Interviewer: The target is a two-component system response regulator from Azospirillum.

Target sequence: MRPAPASATIAIVEDDPIVRNSLGSLIRSFGYRISLFACAEDFLGSPPEGVGCLISDITMPGMSGLDLQIAVKARMPEMPVLLLTAFPDPRIRDRAMASGARMFLEKPVDPDDLQTILQRILRERDQT

Starting minibinder: MSEIEEIIKGIEKLSDEEKKELLKALERMLKSGKYSDDTIIAYALAYIPWVEERRREKRRRRR

In silico complex, binder last:
Amino acid sequence: MRPAPASATIAIVEDDPIVRNSLGSLIRSFGYRISLFACAEDFLGSPPEGVGCLISDITMPGMSGLDLQIAVKARMPEMPVLLLTAFPDPRIRDRAMASGARMFLEKPVDPDDLQTILQRILRERDQT
Amino acid sequence: MSEIEEIIKGIEKLSDEEKKELLKALERMLKSGKYSDDTIIAYALAYIPWVEERRREKRRRRR
Repeated sequence: MRPAPASATIAIVEDDPIVRNSLGSLIRSFGYRISLFACAEDFLGSPPEGVGCLISDITMPGMSGLDLQIAVKARMPEMPVLLLTAFPDPRIRDRAMASGARMFLEKPVDPDDLQTILQRILRERDQT
Repeated sequence: MSEIEEIIKGIEKLSDEEKKELLKALERMLKSGKYSDDTIIAYALAYIPWVEERRREKRRRRR
């Protein structure tokens, strides 16, 4: 399967530095560029150009991933957002999807599934 | 402490089922040939805190 364009950038918001760097390494291995953020506020304060998809944890100190999704939808409505959760709750999933999240994923995330999801999202974005 | 030693120490905290989940994911990554050793190690390092977070959330909701 051919990856999406090699120059596409995936932004990652994750407060745990081990998880942040490790998830970044995994996504870089798919052929994407990465931009890492320790919190939602840092992403919103300096959004990088050329981001094709934002991946964020839901449970974070300060601004949550749901709060981030809402802010991104208002400011950058074309930005697809993937939300990650350690606890799959149908009510939280429904709220995330109603807020406009592109996908809601349970941790631990399967690496092949993540690659497939990102390829699909970026292809769909190129078609609009 | 090396990354491998960190993984081994973290694995000791996992349940038998969680260990099986991790080993199966790592086996798939290895067999695919798509991932460097560094990427596989990075995934294992992330897996442990992900599972610990899942476990904490389950305990919190049982209260």

All structures and binding outcomes here are computed predictions, not measurements.

What verdict would you give the binder edits Leu45Tyr and Glu57Gln?

Designer: Neutral; predicted binding is flat. On the binder's third helix, Leu45 only grazes the target's Ile18 and Ser22, while tyrosine rests against Ser22. Glutamine at 57 meets the target's Phe87 just as glutamate does, so that contact seems not to need a charge. The starting sequence remains the working design.

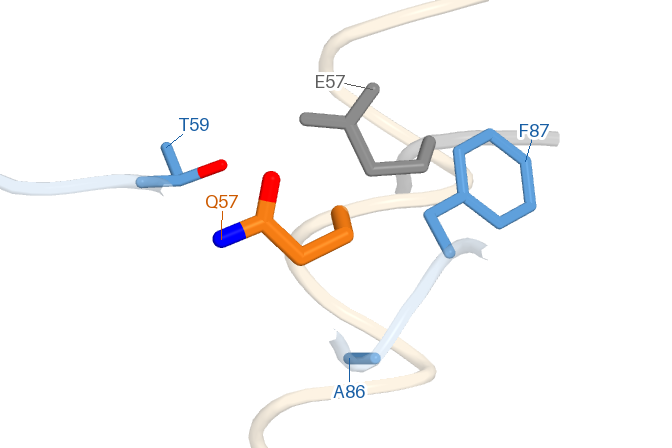
Glu57Gln beside the target's Thr59, Ala86 and Phe87, with the old side chain gray, the new one orange and target residues blue. In every panel, a dashed line is a polar contact in that particular model; a bond that most other predictions lack is treated as absent in the text.

Interviewer: Quick sanity check on Tyr43Asp with Arg54Phe: gain, loss, or wash?

Designer: A large predicted loss. The binder's Tyr43 hydrogen-bonds to the backbone of the target's Val109 and lies against Pro111, whereas Arg54 hardly reaches the target. The edited binder cannot be placed reliably. Losing the tyrosine's ring and hydroxyl is a plausible cause, though the edits aren't separated.

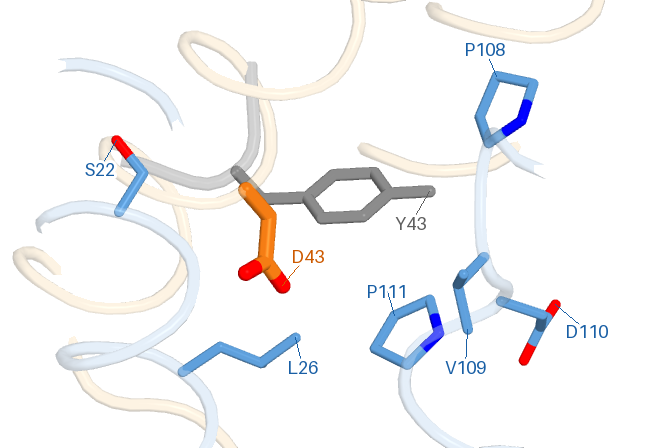
Tyr43Asp laid onto the working design's pose, near the target's Val109, Asp110 and Pro111.

Interviewer: Could Lys34His with Ala42His weaken the interaction?

Designer: Unlikely; it is predicted to stay similar, so neither edit is kept. The binder's loop loses the salt bridge from Lys34 to the target's Asp112. Meanwhile, His42 settles against the target's Ser22 and Ser25, which alanine only brushes, with a backbone hydrogen bond to Ser22. The changes may offset each other.

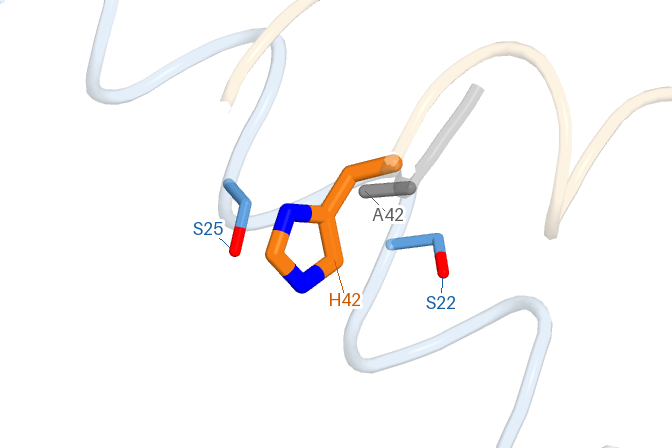
Ala42His with the target's Ser22 and Ser25.

Interviewer: Do Ala46Gly and Arg61Phe weaken or strengthen binding?

Designer: Neither; modelled binding is steady, and the working design stands. Alanine and glycine at binder position 46 both make only glancing contact, so there is probably little to lose. Phenylalanine at 61 keeps arginine's contact with the target's Phe87 and also reaches Asp89, with no net benefit for the pair.

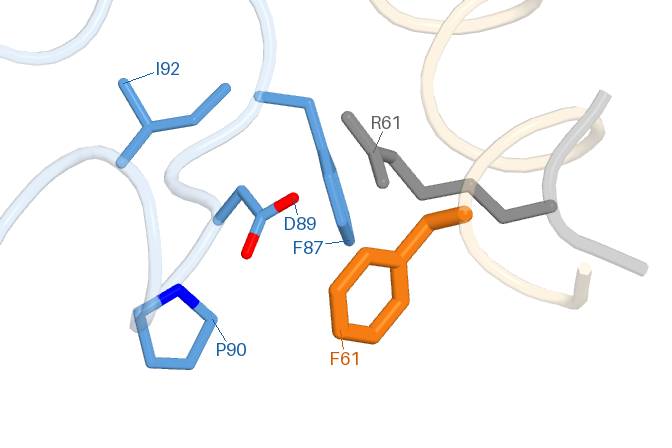
Arg61Phe near the target's Phe87 and Asp89.

Interviewer: Choose one label for Thr39Val with Ala46Leu: beneficial, detrimental, or neutral.

Designer: Beneficial, by a large predicted margin, and this becomes the working design. Both sit on the binder's third helix. Valine keeps threonine's contact with the target's Ser29 and adds Leu26. Leucine reaches the target's Val19 and Leu23, where alanine only skims Ser22. Together they probably bury more of the target helix's nonpolar face, shielding it from water.

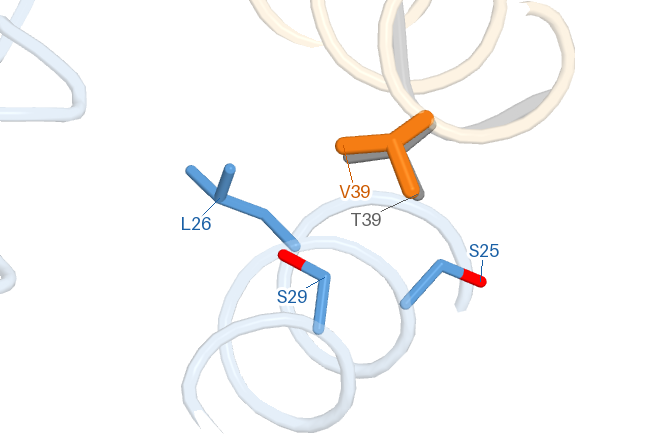
Thr39Val beside the target's Ser25, Leu26 and Ser29.

Interviewer: Imagine the working design with only Leu46Ala and Pro49Ser changed. How would its affinity compare?

Designer: Lower predicted affinity. Alanine gives up leucine's close fit against the target's Val19 and Leu23. Serine at 49 merely skirts the target's Asp16, Ile18 and Val19, whereas proline sits against Val19. Both edits take nonpolar surface away from the same patch, which likely explains the decline.

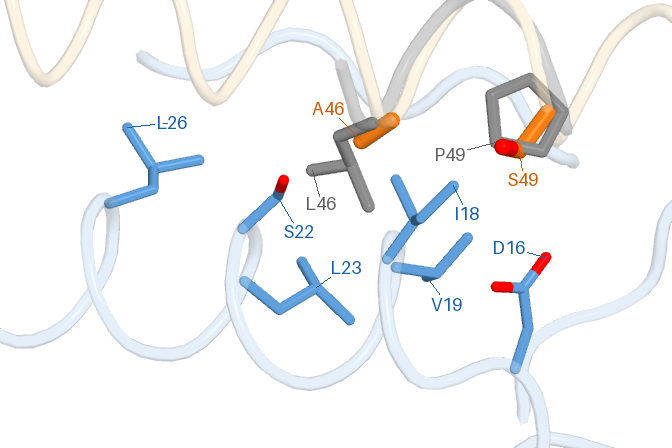
Leu46Ala and Pro49Ser facing the target's Ile18, Val19, Ser22 and Leu23.

Interviewer: What is your verdict on Lys34Glu with Arg54Lys?

Designer: Unfavourable; predicted binding drops sharply. In the working design, Lys34 pairs with the target's Asp112 and hydrogen-bonds to Gln115, while Arg54 leans on the target's Pro108. The edited binder has no dependable placement. Since histidine at 34 is tolerated in an earlier design, I suspect repulsion between glutamate and Asp112 more than the missing lysine, but Arg54Lys may contribute.

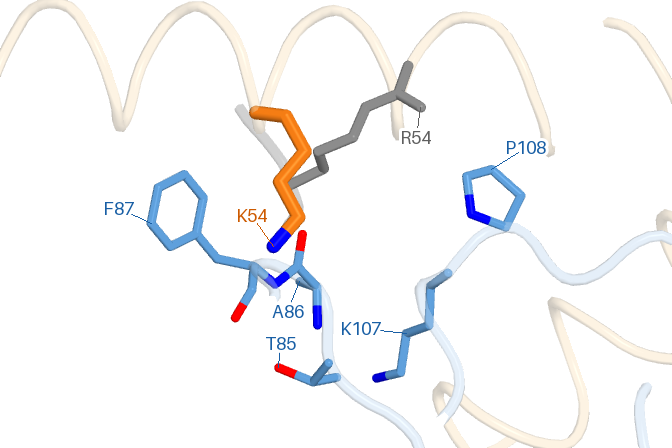
Arg54Lys laid onto the working design's pose, near the target's Ala86, Lys107 and Pro108.

Interviewer: Tyr35Phe with Leu46Val: gain, loss, or wash?

Designer: A predicted loss. Without its hydroxyl, binder loop residue 35 cannot hydrogen-bond to the target's Asp112, and it also slips off Pro111. Valine at 46 touches the target's Ser22 and Leu23 but gives up Val19. Valine is shorter than leucine and less suited to a helix, so either edit could be responsible.

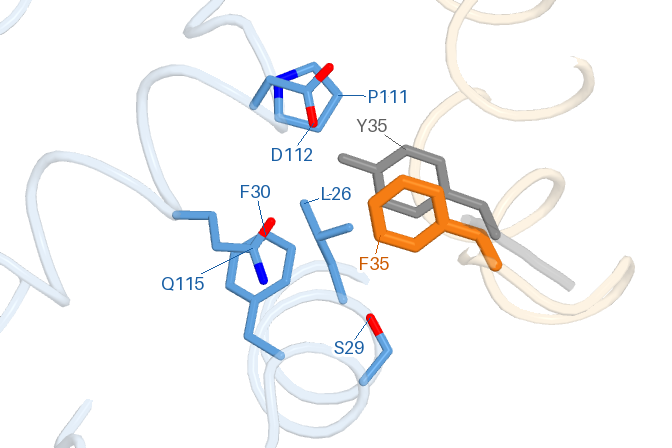
Tyr35Phe among the target's Ser29, Phe30, Pro111 and Asp112.

Interviewer: Could Arg54Trp with Lys58Met weaken the interaction?

Designer: Yes, it is predicted to. Binder residue 54 shifts from the target's Pro108 to Ala86, and methionine at 58 meets the target's Phe87 as lysine does. Both edits remove positive charge from the binder's third helix, but the contacts don't clearly explain the loss.

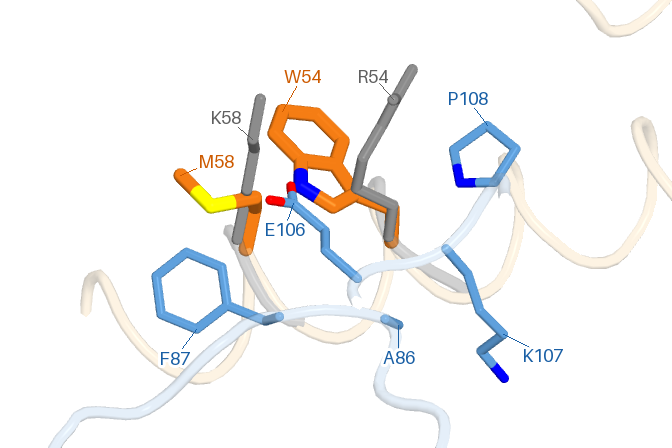
Arg54Trp and Lys58Met with the target's Ala86, Phe87 and Pro108.

Interviewer: Do Met29Ala and Lys34Glu weaken or strengthen binding?

Designer: They weaken it greatly in the prediction, and no trustworthy bound arrangement emerges. Met29, on the binder's second helix, normally covers the target's Pro111, which alanine may be too short to do. Glutamate again replaces the lysine facing the target's Asp112 and Gln115. Both designs with Lys34Glu fare badly, which supports charge repulsion without isolating it.

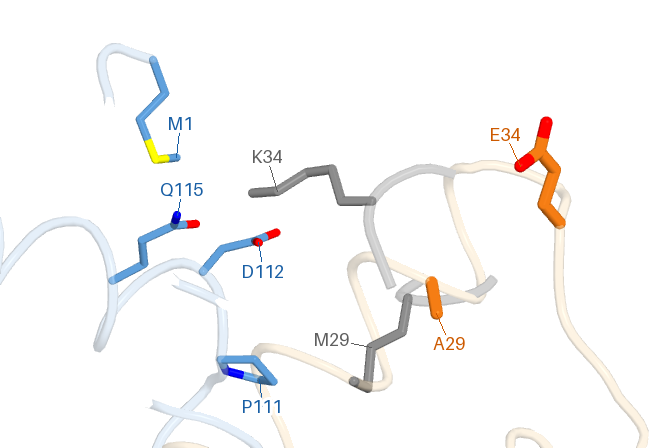
Lys34Glu and Met29Ala laid onto the working design's pose, by the target's Pro111, Asp112 and Gln115.

Interviewer: Which label fits Tyr35Arg with Arg61Glu: beneficial, detrimental, or neutral?

Designer: Detrimental, with a large predicted loss. In the working design, Tyr35 holds the target's Pro111 and Asp112, while Arg61 lies against the target's Phe87 and forms a salt bridge with Asp89. The edited binder sits differently: its Arg35 pairs with the target's Asp16, and its Glu61 finds no lasting partner. Disturbing both ends of the interface may undo the original arrangement.

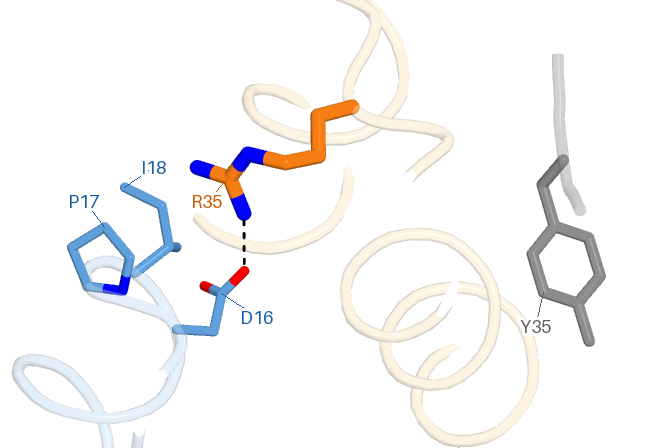
Tyr35Arg near the target's Asp16, Pro17 and Ile18, with the old binder laid onto the new pose.

Interviewer: Suppose the only differences are Pro49Phe and Arg63Gln. How would affinity compare?

Designer: Higher predicted affinity, so both edits join the working design. Phenylalanine spans the target's Ile18 and Val19, where proline meets only Val19. The binder's Tyr35 also shifts from the target's Pro111 to Ser29 and Phe30. Binder residue 63 has no stable contact either way, so Phe49 is the likelier contributor, perhaps by covering more nonpolar surface and removing a proline from a helix.

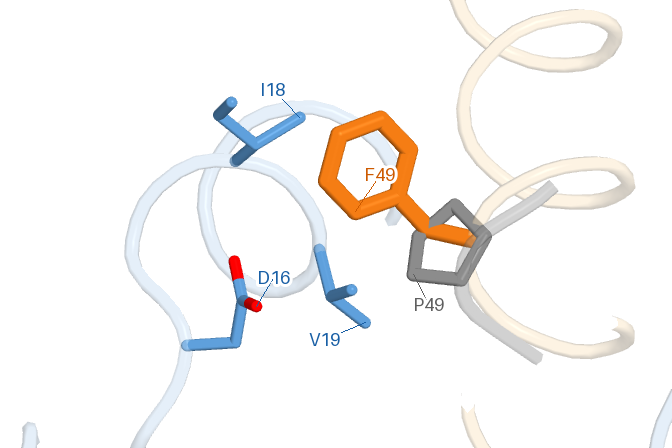
Pro49Phe beside the target's Asp16, Ile18 and Val19.

Interviewer: What verdict would you give Leu46Phe with Tyr47His?

Designer: Unfavourable; computed binding falls a long way. Phenylalanine at 46 keeps the target's Val19 and Leu23 but loses Ser22, while histidine at 47 rests on the target's Pro108 as tyrosine does. The binder's Trp50 moves off the target's Leu23 and Val109 toward Leu84, Thr85 and Ala86. The bulkier ring at 46 may be crowding it out.

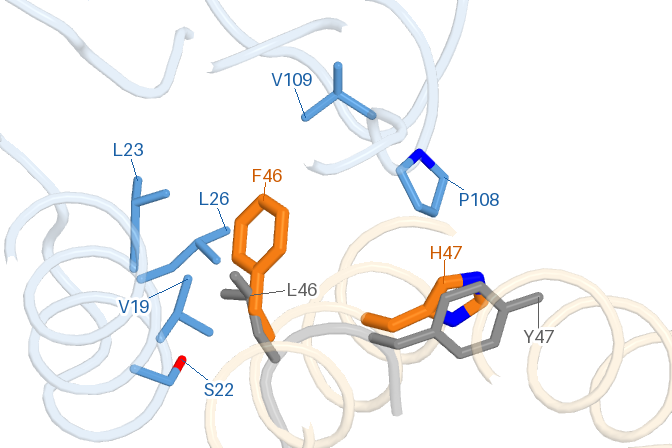
Leu46Phe and Tyr47His with the target's Val19, Leu23, Pro108 and Val109.

Interviewer: A quick check on Val39Gln with Tyr43Asn: gain, loss, or wash?

Designer: A large predicted loss. Glutamine at 39 gains a hydrogen bond to the target's Ser29 but leaves Leu26. Asparagine at 43 still touches the target's Pro111, yet loses Leu26 and the hydrogen bond to the Val109 backbone. The new polar contact apparently cannot make up for uncovering that leucine and losing the tyrosine's reach.

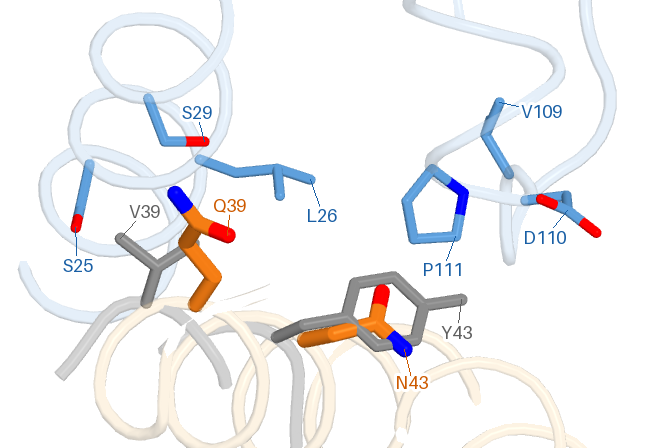
Tyr43Asn and Val39Gln near the target's Leu26, Ser29, Val109 and Pro111.

Interviewer: Could Arg28His with Leu46Trp weaken the interaction?

Designer: Yes, the prediction is much weaker binding. The binder's Arg28 forms salt bridges with the target's Asp110 and Asp112, whereas histidine offers only a hydrogen bond to Asp112. Tryptophan at 46 reaches the target's Leu26, Pro108 and Leu114 but abandons Val19 and Ser22, and the binder's Tyr43 loses its hydrogen bond to the target's backbone. Lost charge pairing and excess bulk could both matter.

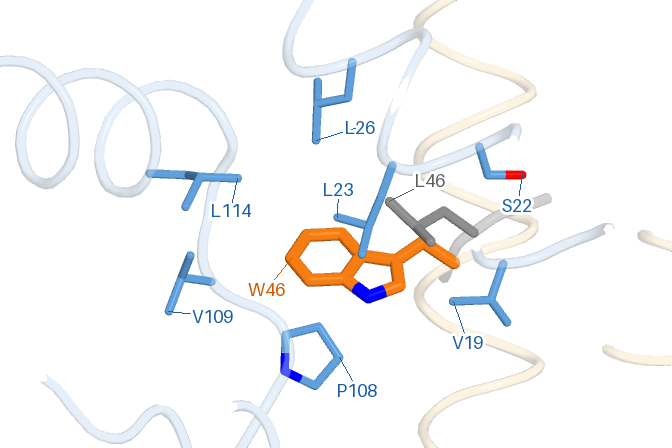
Leu46Trp among the target's Val19, Leu23, Leu26, Pro108 and Leu114.

Interviewer: Do Arg28Lys and Glu53Trp weaken or strengthen binding?

Designer: They weaken predicted binding. Lysine at 28 preserves the salt bridges to the target's Asp110 and Asp112, so suspicion falls on binder position 53. There, tryptophan contacts the target's Thr59 and Ala86 but forfeits glutamate's salt bridge to Lys107. That pairing seems worth having, even though the glutamate sits near the target's similarly charged Asp57.

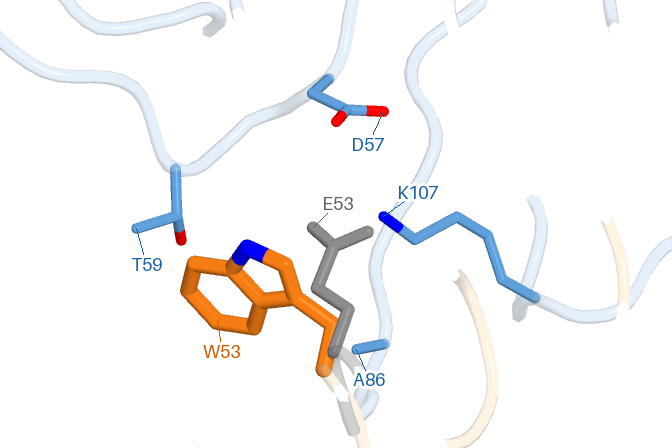
Glu53Trp with the target's Asp57, Thr59, Ala86 and Lys107.

Interviewer: Choose a label for Lys34Tyr with Ala42His: beneficial, detrimental, or neutral.

Designer: Neutral in the prediction, so the working design stays. Tyrosine at 34 keeps lysine's hydrogen bond to the target's Gln115, adds one to the Ser29 backbone and nestles against Phe30. Histidine at 42 adds a hydrogen bond to the target's Ser22, which alanine already touches, and reaches Ser25. The binder's Tyr35 loses the target's Ser29. Extra contacts need not help, perhaps because polar groups must shed water to make them.

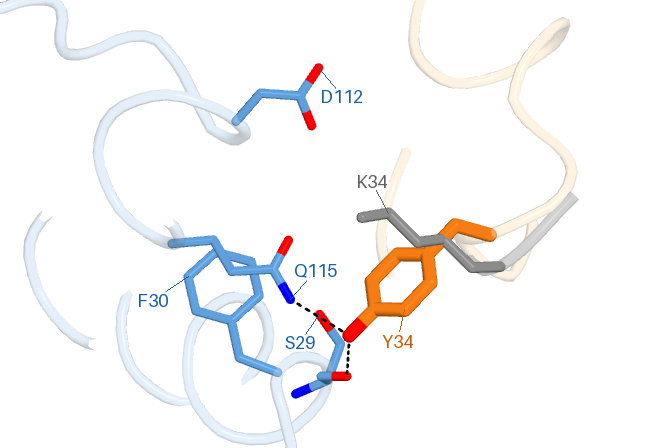
Lys34Tyr beside the target's Ser29, Phe30, Asp112 and Gln115.

Interviewer: Imagine a version differing only by Leu46Ala and Phe49Ile. How would its affinity compare?

Designer: Lower predicted affinity. Isoleucine at 49 still covers the target's Ile18 and Val19 and adds Asp16. Alanine at 46, however, loses the target's Leu23 and scarcely reaches Val19 and Ser22. As in the earlier design with Leu46Ala, the gap left by leucine is a likely cause.

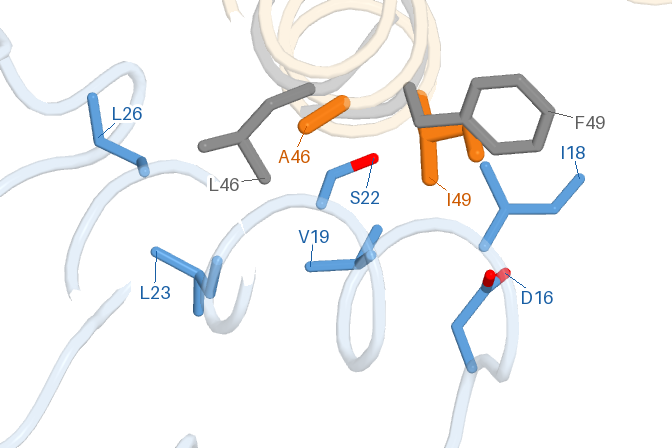
Phe49Ile and Leu46Ala facing the target's Asp16, Ile18, Val19 and Leu23.

Interviewer: What is your verdict on Glu6Gln with Tyr47His?

Designer: Favourable; predicted binding goes up, and both edits are kept. Glutamine on the binder's first helix just brushes the target's Ile18, where glutamate has no lasting contact. Histidine, like tyrosine, rests on the target's Pro108. The binder's Leu45 gains the target's Ile18, and Tyr35 returns from the target's Ser29 and Phe30 to Pro111. These shifts don't clearly explain the gain. Still, His47 is acceptable here, which points to Leu46Phe as the trouble in their earlier pairing.

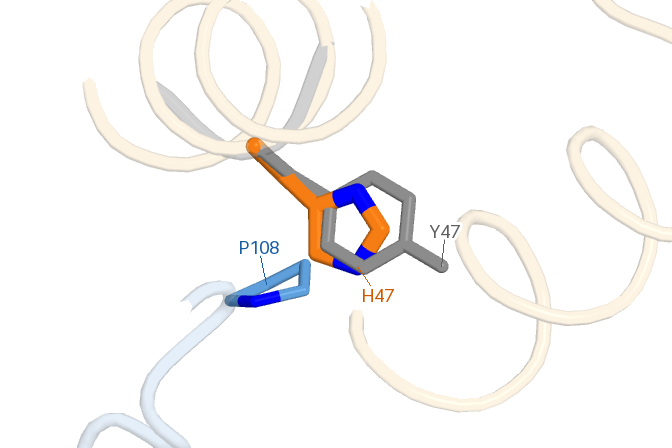
Tyr47His next to the target's Pro108.

Interviewer: Which design is best overall?

Designer: This one, predicted to bind far better than the start, with a confidently modelled interface. It carries Glu6Gln, Thr39Val, Ala46Leu, Tyr47His, Pro49Phe and Arg63Gln.

Final sequence: MSEIEQIIKGIEKLSDEEKKELLKALERMLKSGKYSDDVIIAYALLHIFWVEERRREKRRRRQ

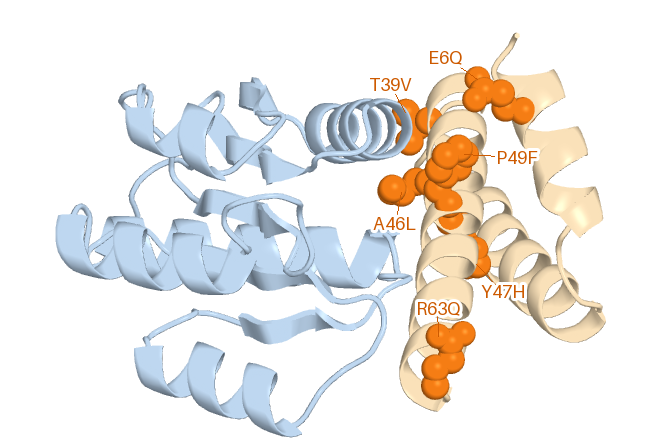
The whole final complex, with the target pale blue, the binder pale orange and side chains that differ from the start as orange spheres.

Interviewer: So what does this target want from a binder?

Designer: The predictions favour a well-fitted nonpolar stripe along the binder's third helix. That means valine at 39 against the target's Leu26, leucine at 46 against its Val19 and Leu23, and a large hydrophobic residue such as phenylalanine at 49 over its Ile18 and Val19. Alongside, the binder's Tyr43 supplies a ring and a hydrogen bond to the target's Val109 backbone, while Trp50 lies against the target's Leu23 and its loop from Lys107 to Val109. Histidine at 47 is enough to meet the target's Pro108.

Around that core, they favour complementary polar groups: a positive residue at binder position 28 for the target's Asp110, hydrogen-bond donors at 34 and 35 for its Asp112 and Gln115, and glutamate at 53 for its Lys107. Binder positions 42, 45 and 57 look more tolerant, and 61 appears to accept arginine or phenylalanine against the target's Phe87.

Because the edits come in pairs, advice on any single position is an inference. With that limit, the predictions argue against acidic residues at binder positions 34 and 61, short polar replacements for Tyr43, and anything smaller or much bulkier than leucine at 46.